Mutating a minibinder against the ribosome maturation factor RimM

The target is RimM from an Ignavibacteria bacterium, a protein that helps the small ribosomal subunit mature. The binding site lies toward the end of its chain, where strands, loops and a short helical stretch present a mix of aromatic, aliphatic and charged side chains.

Target sequence: MILIGKIVGPHGIKGTIKVKPFTDFLERFEKGNIVKIEIDNTLFEFLIEESFLHKNLICLKLKDIDNIDDALKLKDKNIVIAEDELKELDKDEYYIHDLIGLEVIGENEILIGKIIDVISLASNDVYEIELKDGQKVFYPAVKDYIDEINIEKKFIRIKNYEGFFDKDDAI

Starting binder: QDEYTVTVRIVPPPDADDDDDDALGFLEVYYRDPDGNEYSARAAFPKNASLGEIQEVAQAVLEKLKRRR

The two are predicted to dock like this:
């Protein structure tokens, strides 16, 4: 387990906690991530509902930590990650379970569909995309055809796909 | 009856002389199972995919269609 931050106390009265980060990769503390907090040699997982910077600290609102008494119970506890989670931060590699369910958006943020499977082939992976009408299509997981993958916001933006989706994914 | 039919239609990407065009090629796999039910799915492939790479995509699509019957 790798130490990435320490809870220094509550912020306000509604359960927000202040965290001193021990990592330069602050994206680990973004909304939608799950953090592990070590309490008495046991790891507990918490969903980050909100995140913001305050005076060189990171403030986190965690799901189910809703008042100052709950936040005080976490004071001085360590936030940790597994070593294999660190690999996610440092590379353009994504776990398949993080990709499944992403909304596929195209040019001008037009919703195309969602990823329902990832198929590994020798040359490149292929995304199986379910369109709005329930039709399933297959799209190459190649950077020339992908603009951005955002696991936190649960979308993938694709590019250079001219005409591939035109065949009646429109209403 | 244990016969199937498989048809693959391939539409190559636009002419390679246009270096500004990154357009995908695509293929469609048509599968008719032994009971006569028909399934199809469309797949895209990168502009510079080899014939072997295109065949690999088509095979993967076919395997998905077989699981849906």
């Amino acid at each position: 387990m790798i130490l990435i931050g320490k809870i220094v106390g509550p912020h306000g009265i509604k359960g927000t906690i202040k965290v001193k980060p021990f990592t330069d990769f602050l994206e680990r503390f973004e909304k939608g991530n799950i953090v592990k907090i070590e309490i008495d040699n046991t790891l507990f997982e918490f969903l980050i509902e909100e995140s913001f910077l305050h005076k060189n600290l990171i403030c986190l609102k965690l799901k189910d930590i809703d008042n100052i008494d709950d936040a005080l119970k976490l004071k001085d506890k360590n936030i940790v990650i597994a070593e294999d989670e660190l690999k996610e931060l440092d590379k353009d590699e994504y776990y398949i379970h993080d990709l499944i369910g992403l909304e596929v958006i195209g040019e001008n943020e037009i919703l195309i569909g969602k990823i329902i499977d990832v198929i590994s082939l020798a040359s490149n992976d292929v995304y199986e995309i379910e369109l709005k009408d329930g039709q399933k299509v297959f799209y190459p997981a190649v950077k020339d055809y992908i603009d951005e993958i955002n696991i936190e916001k649960k979308f993938i933006r694709i590019k250079n796909y001219e005409g591939f989706f035109d065949k009646d994914d429109a209403i | 009856q244990d016969e199937y039919t498989v048809t693959v239609r391939i539409v190559p990407p636009p002419d390679a002389d246009d270096d500004d065009d990154d357009a995908l090629g695509f293929l469609e796999v048509y599968y008719r199972d032994p009971d006569g039910n028909e399934y199809s799915a469309r797949a895209a492939f990168p502009k510079n995919a080899s014939l072997g790479e295109i065949q690999e995509v088509a095979q993967a699509v076919l395997e998905k269609l077989k699981r849906r019957r």

Every structure and outcome described here is computed, not measured. The binder has 69 residues, so any residue numbered above 100 belongs to the target. Its third strand pairs with the target's backbone at F138, a loop lies by Y145, and its helix runs past L121. Each variant is built on the working design, the best so far, and compared with it.

The first variant is L24→W/P46→A. The binder's L24 nestles among the target's Y139, P140, Y145 and Y161, while P46 rests against P140 and Y145. Predicted affinity falls sharply, and no reliable bound arrangement emerges. Tryptophan may be too large for this ring-lined pocket, and alanine gives up proline's rigidity, but their effects cannot be separated.

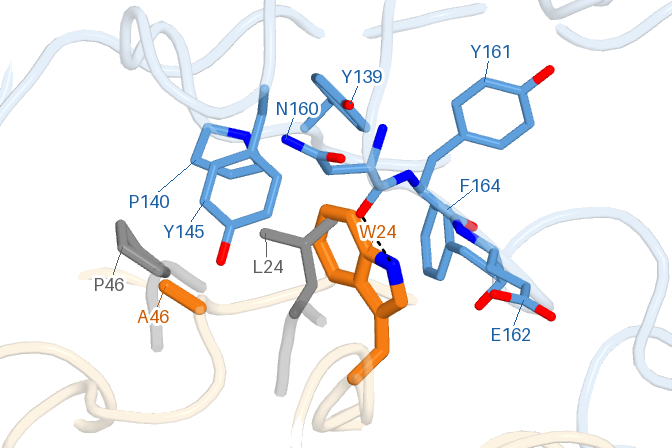
L24→W/P46→A near the target's Y139, P140, Y145 and Y161, with old side chains gray, new ones orange and target residues blue. Dashes in these pictures mark polar contacts in a single prediction; the text counts only contacts that most of the models share.

L24→Y/K64→L changes the same pocket residue and a helix lysine that forms salt bridges with D117 and E128 while lying along I119 and F138. This binder is predicted to stick far worse than the working design, and its placement is uncertain. Tyrosine could crowd the pocket, and leucine cannot pair with the acidic groups.

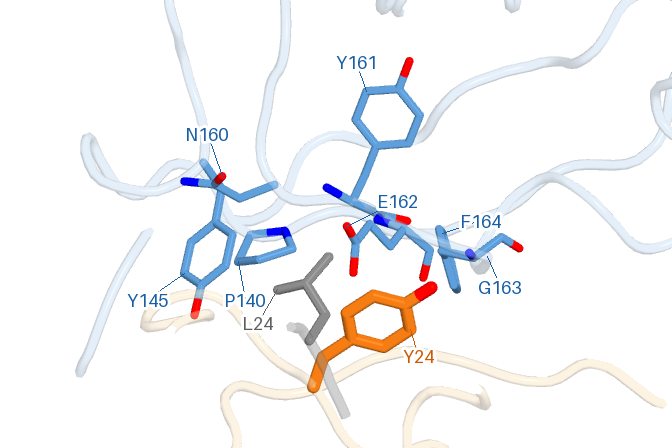
L24→Y near P140, Y145 and Y161, overlaid on the working design's pose.

In F26→D/K47→Q/E56→Y, the original F26 touches F164, K47 hydrogen-bonds to Y145 through its backbone, and E56 lies against L121 and A122, hydrogen-bonding to the A122 backbone and S123. The computed effect on binding is strongly unfavorable, with no dependable complex to inspect. A charge beside F164 or a bulky ring at 56 could be responsible.

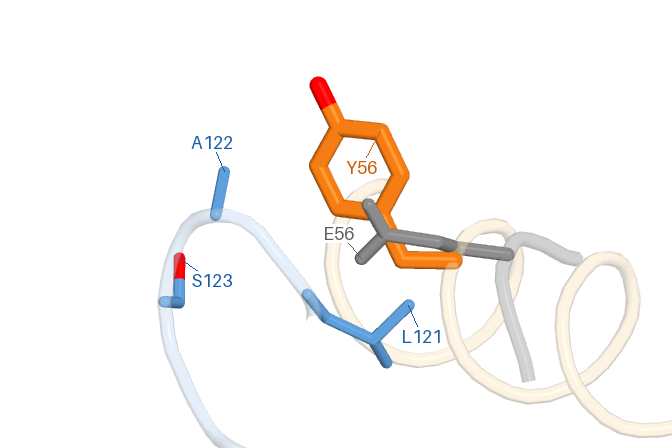
E56→Y beside L121, A122 and S123.

Next comes E28→R/R42→E/K47→L. E28 has no stable contact, and K47 makes its backbone bond to Y145. R42 pairs backbone to backbone with F138, leans on F164 and hydrogen-bonds to that residue's backbone. With these mutations, binding is expected to be reduced. E42 keeps the strand pairing and touches F164 but loses the hydrogen bond to it, a plausible cost. R28 only grazes Q135 and L47 only grazes Y145, and new bonds from D22 to N160 and A23 to Y145 apparently do not compensate.

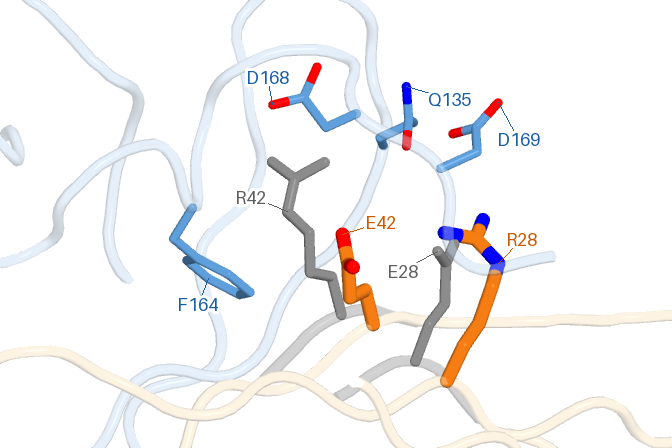
R42→E and E28→R near Q135, F164, D168 and D169, with the old binder overlaid on the new pose.

L24→Y/R42→K/E56→R alters the pocket leucine, the arginine at F164 and the glutamate at A122 and S123. Modelled affinity drops steeply, and the binder finds no convincing position. Lysine keeps the charge at 42 without arginine's hydrogen-bonding geometry, and position 56 reverses charge. The tyrosine at 24, shared with an earlier losing variant, is also suspect.

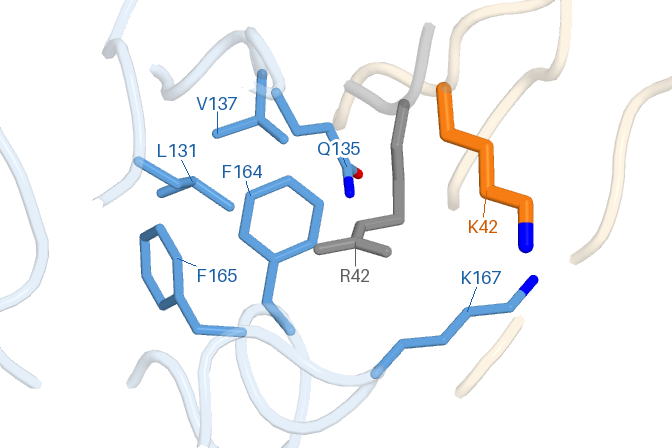
R42→K near V137, F164 and K167, overlaid on the working design's pose.

R9→M/A43→P/K64→A replaces an arginine with no lasting target contact, a strand alanine against F138, and the lysine bridging D117 and E128. The binder is predicted to hold much more weakly, with no trustworthy pose. Proline lacks a backbone NH and may distort the pairing strand, while alanine at 64 cannot form salt bridges.

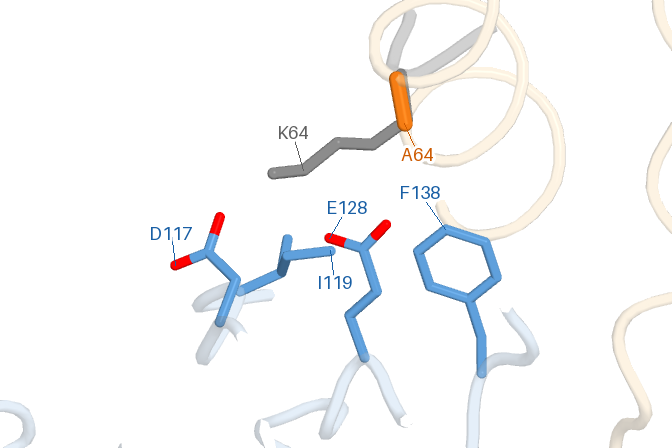
K64→A near D117, I119, E128 and F138, overlaid on the working design's pose.

In E28→Y/A43→Q/A60→T, E28 starts without a steady partner, A43 meets F138, and A60 meets L121. The predicted effect is heavily unfavorable, and the binding mode is unresolved. Alanines often sit where two surfaces approach closely, so larger polar replacements may not fit.

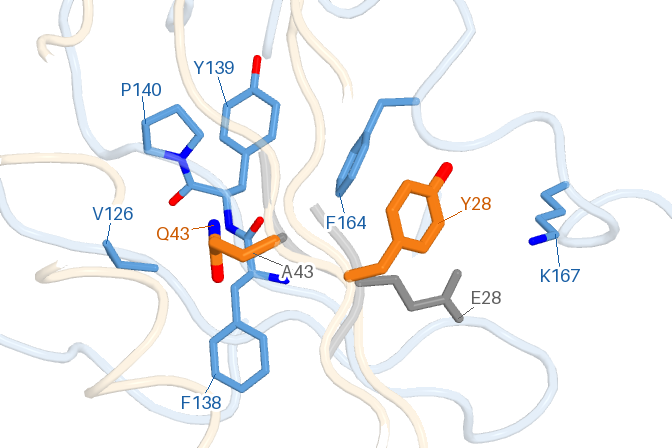
A43→Q and E28→Y near V126, F138 and F164, overlaid on the working design's pose.

R42→D/P46→F changes the arginine at F164 and the proline against P140 and Y145. Binding is presumably much reduced, as the prediction ranks far lower and gives no credible complex. Aspartate is short and a poor strand former, and phenylalanine may overfill the proline's place.

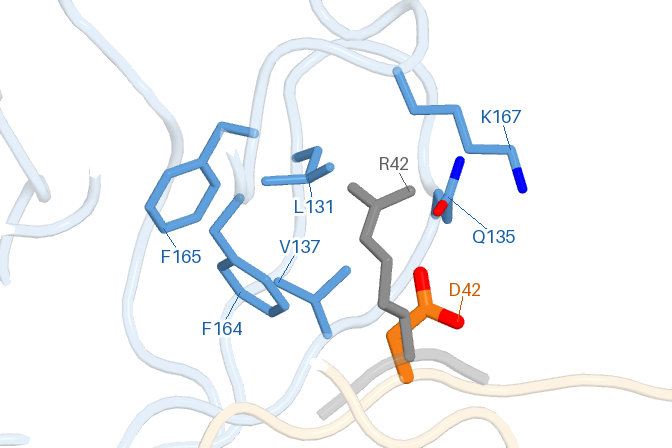
R42→D near V137, F164 and K167, overlaid on the working design's pose.

A23→S/L24→M/E56→Q changes an alanine that skims Y145 and N160, the pocket leucine, and the glutamate bonded to A122 and S123. Predicted affinity is about maintained, which is not enough to replace the working design. M24 reaches the same pocket residues as leucine, suggesting that a flexible hydrophobic chain fits where large rings may not. S23 brushes Y145. Q56 loses its hydrogen bonds while E53 gains one to S123, so E56's bonds appear dispensable here.

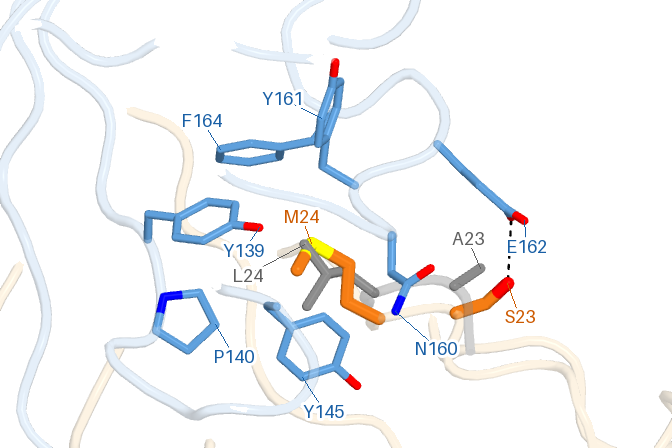
L24→M and A23→S near Y139, P140, Y145, N160 and Y161.

In A43→G/P46→T/E53→V, the original residues contact F138, the P140 and Y145 pair, and S123, respectively. This binder is computed to stick far worse. T46 keeps proline's partners and adds V142, and V53 still meets S123, but G43 hardly reaches F138. On the helix, E56 loses its hold on A122 and A60 leaves L121. Removing the methyl group at 43 may loosen the strand and shift the helix.

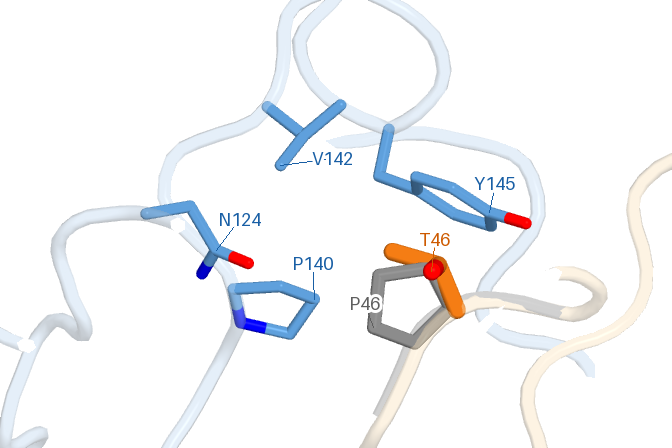
P46→T near N124, P140, V142 and Y145.

F26→Y/A44→Q/R68→Q involves two residues touching F164, of which A44 also pairs with the F138 backbone. R68 forms a salt bridge with E128 but lies against the like-charged K136. The modelled effect is strongly unfavorable, without a well-defined pose. Glutamine may be too large at 44, though the other mutations could contribute.

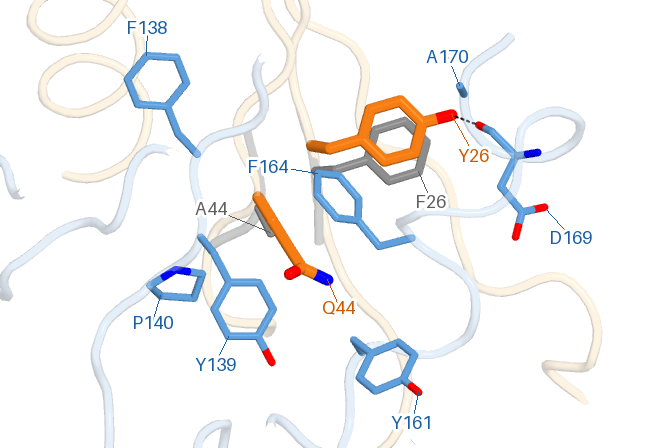
A44→Q and F26→Y near F138, Y161 and F164.

F26→A/R68→N removes the ring beside F164 and the arginine between E128 and K136. Binding is expected to be roughly maintained, and the working design stays. A26 still touches F164, while N68 only brushes E128. The ring seems unnecessary, and losing the salt bridge may be offset by relieving repulsion from K136.

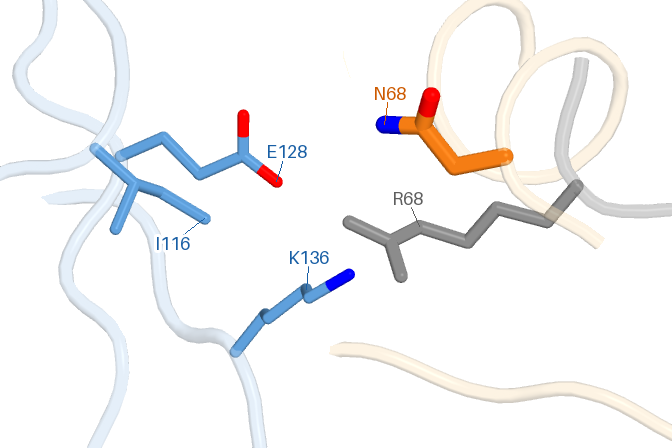
R68→N near I116, E128 and K136.

E28→S/E53→F changes one glutamate with no regular contact and another that touches S123. Predicted affinity is essentially unchanged, so neither mutation is kept. F53 spreads over L121, S123 and N124, F26 picks up G163, and S28 grazes I171. However, E56 loses its contact with A122 and its bond to S123, and A60 leaves L121. The gains and losses may cancel.

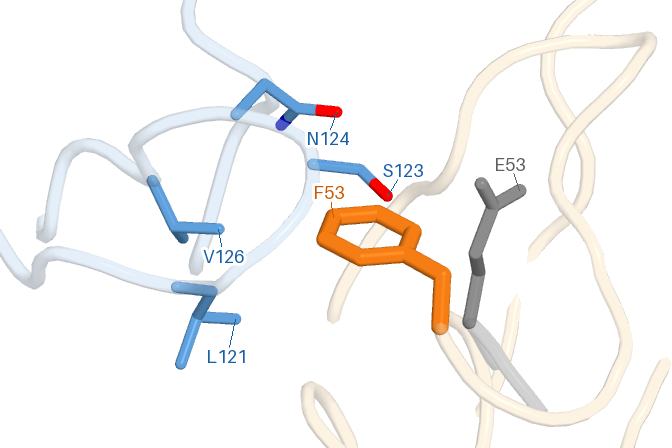
E53→F near L121, S123, N124 and V126.

A23→D/A43→L replaces the alanine skimming Y145 and N160 and the one against F138. The binder is predicted to stick far worse. D23 sits near the like-charged E162, and L43, despite its size, makes only glancing contact with F138 and F164. New contacts from V57 to L121 and V126, and from F26 to G163, do not rescue it. Charge repulsion and a poor fit at 43 are both plausible causes.

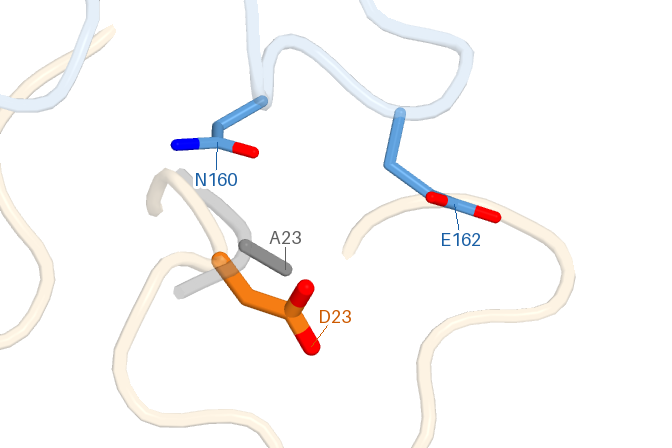
A23→D near N160 and E162.

In D22→A/A44→I/E56→W, D22 starts against N160 with a backbone bond to Y145, A44 pairs with F138 and touches F164, and E56 bonds to A122 and S123. The computed effect is severely unfavorable, leaving the placement uncertain. Isoleucine may crowd the paired strands, and tryptophan may not fit against the target's loop.

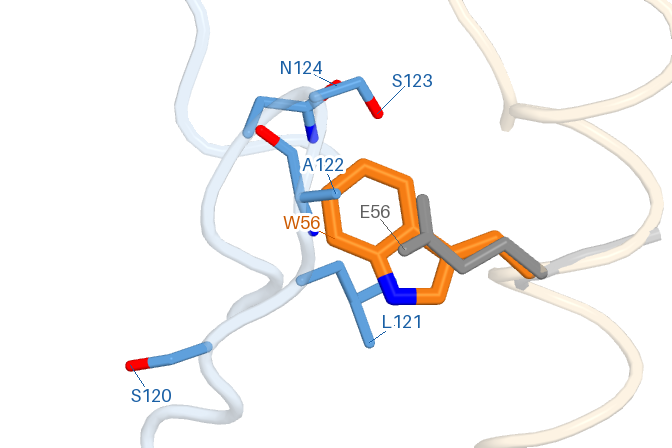
E56→W near L121, A122 and S123, overlaid on the working design's pose.

E53→D/V57→L changes two helix residues: E53 touches S123, and V57 scarcely reaches L121. With both applied, binding is presumably enhanced, and this variant becomes the working design. L57 settles against L121 and V126, and D53 still touches S123, although E56 loses a hydrogen bond to S123. Leucine probably fills a hydrophobic gap and suits a helix better than valine, but neither mutation is tested alone.

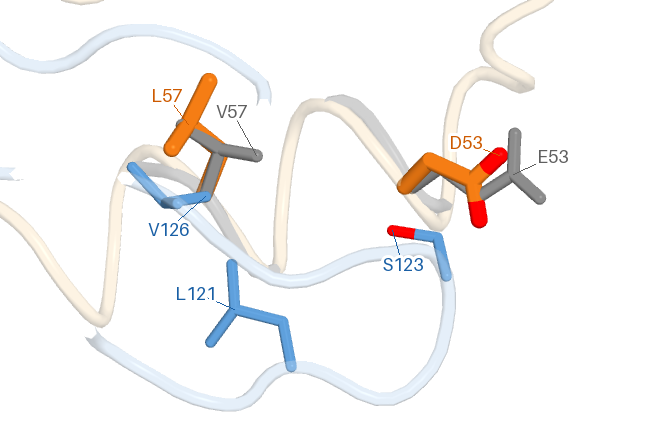
V57→L and E53→D near L121, S123 and V126, with the old binder overlaid on the new pose.

On that background comes D22→G/F26→S/K66→M. D22 now lies against Y145 and N160, close to the like-charged D144, with its backbone bonded to Y145. F26 touches F164, and K66 has no consistent target contact. Predicted affinity increases, and all three mutations are kept. G22 preserves the backbone bond without the charge, S26 still meets F164, M66 stays clear of the target, and R42 gains contact with V137. Relief of repulsion is a reasonable explanation, though the credit cannot be assigned to one mutation.

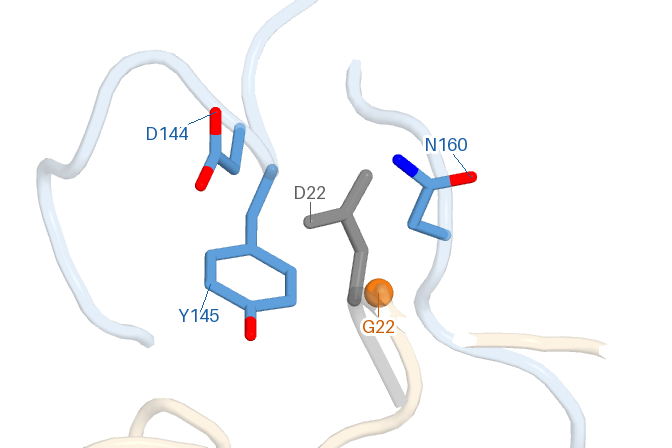
D22→G near D144, Y145 and N160.

The best design overall is therefore D22→G/F26→S/E53→D/V57→L/K66→M. It ranks above the start in predicted binding, and its interface is modelled with confidence.

Final binder: QDEYTVTVRIVPPPDADDDDDGALGSLEVYYRDPDGNEYSARAAFPKNASLGDIQELAQAVLEKLMRRR

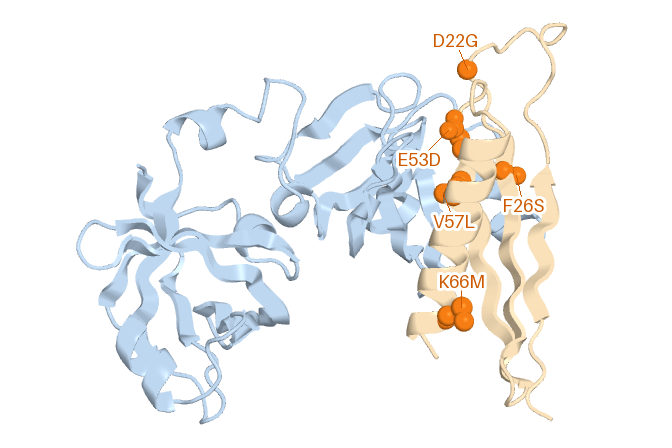
The whole final complex, with the target pale blue, the binder pale orange and side chains that differ from the start as orange spheres.

The predictions favor a binder that preserves the strand pairing of positions 42 and 44 with the target's F138. They favor arginine at 42 to hydrogen-bond to the F164 backbone, alanines at 43 and 44, and proline at 46 against P140 and Y145. Every variant altering these positions fares worse, although always alongside other mutations. In the pocket formed by Y139, P140, Y145 and Y161, they favor leucine or methionine at 24 over a large aromatic ring.

On the helix, they favor leucine at 57 against L121 and V126, accompanied here by aspartate at 53, and lysine at 64 to pair with D117 and E128. Position 26 can be small, and 53 and 68 tolerate some change. The predictions argue against bulky residues at 56, and against acidic side chains at 22 and 23, where the binder's loop passes the target's D144 and E162.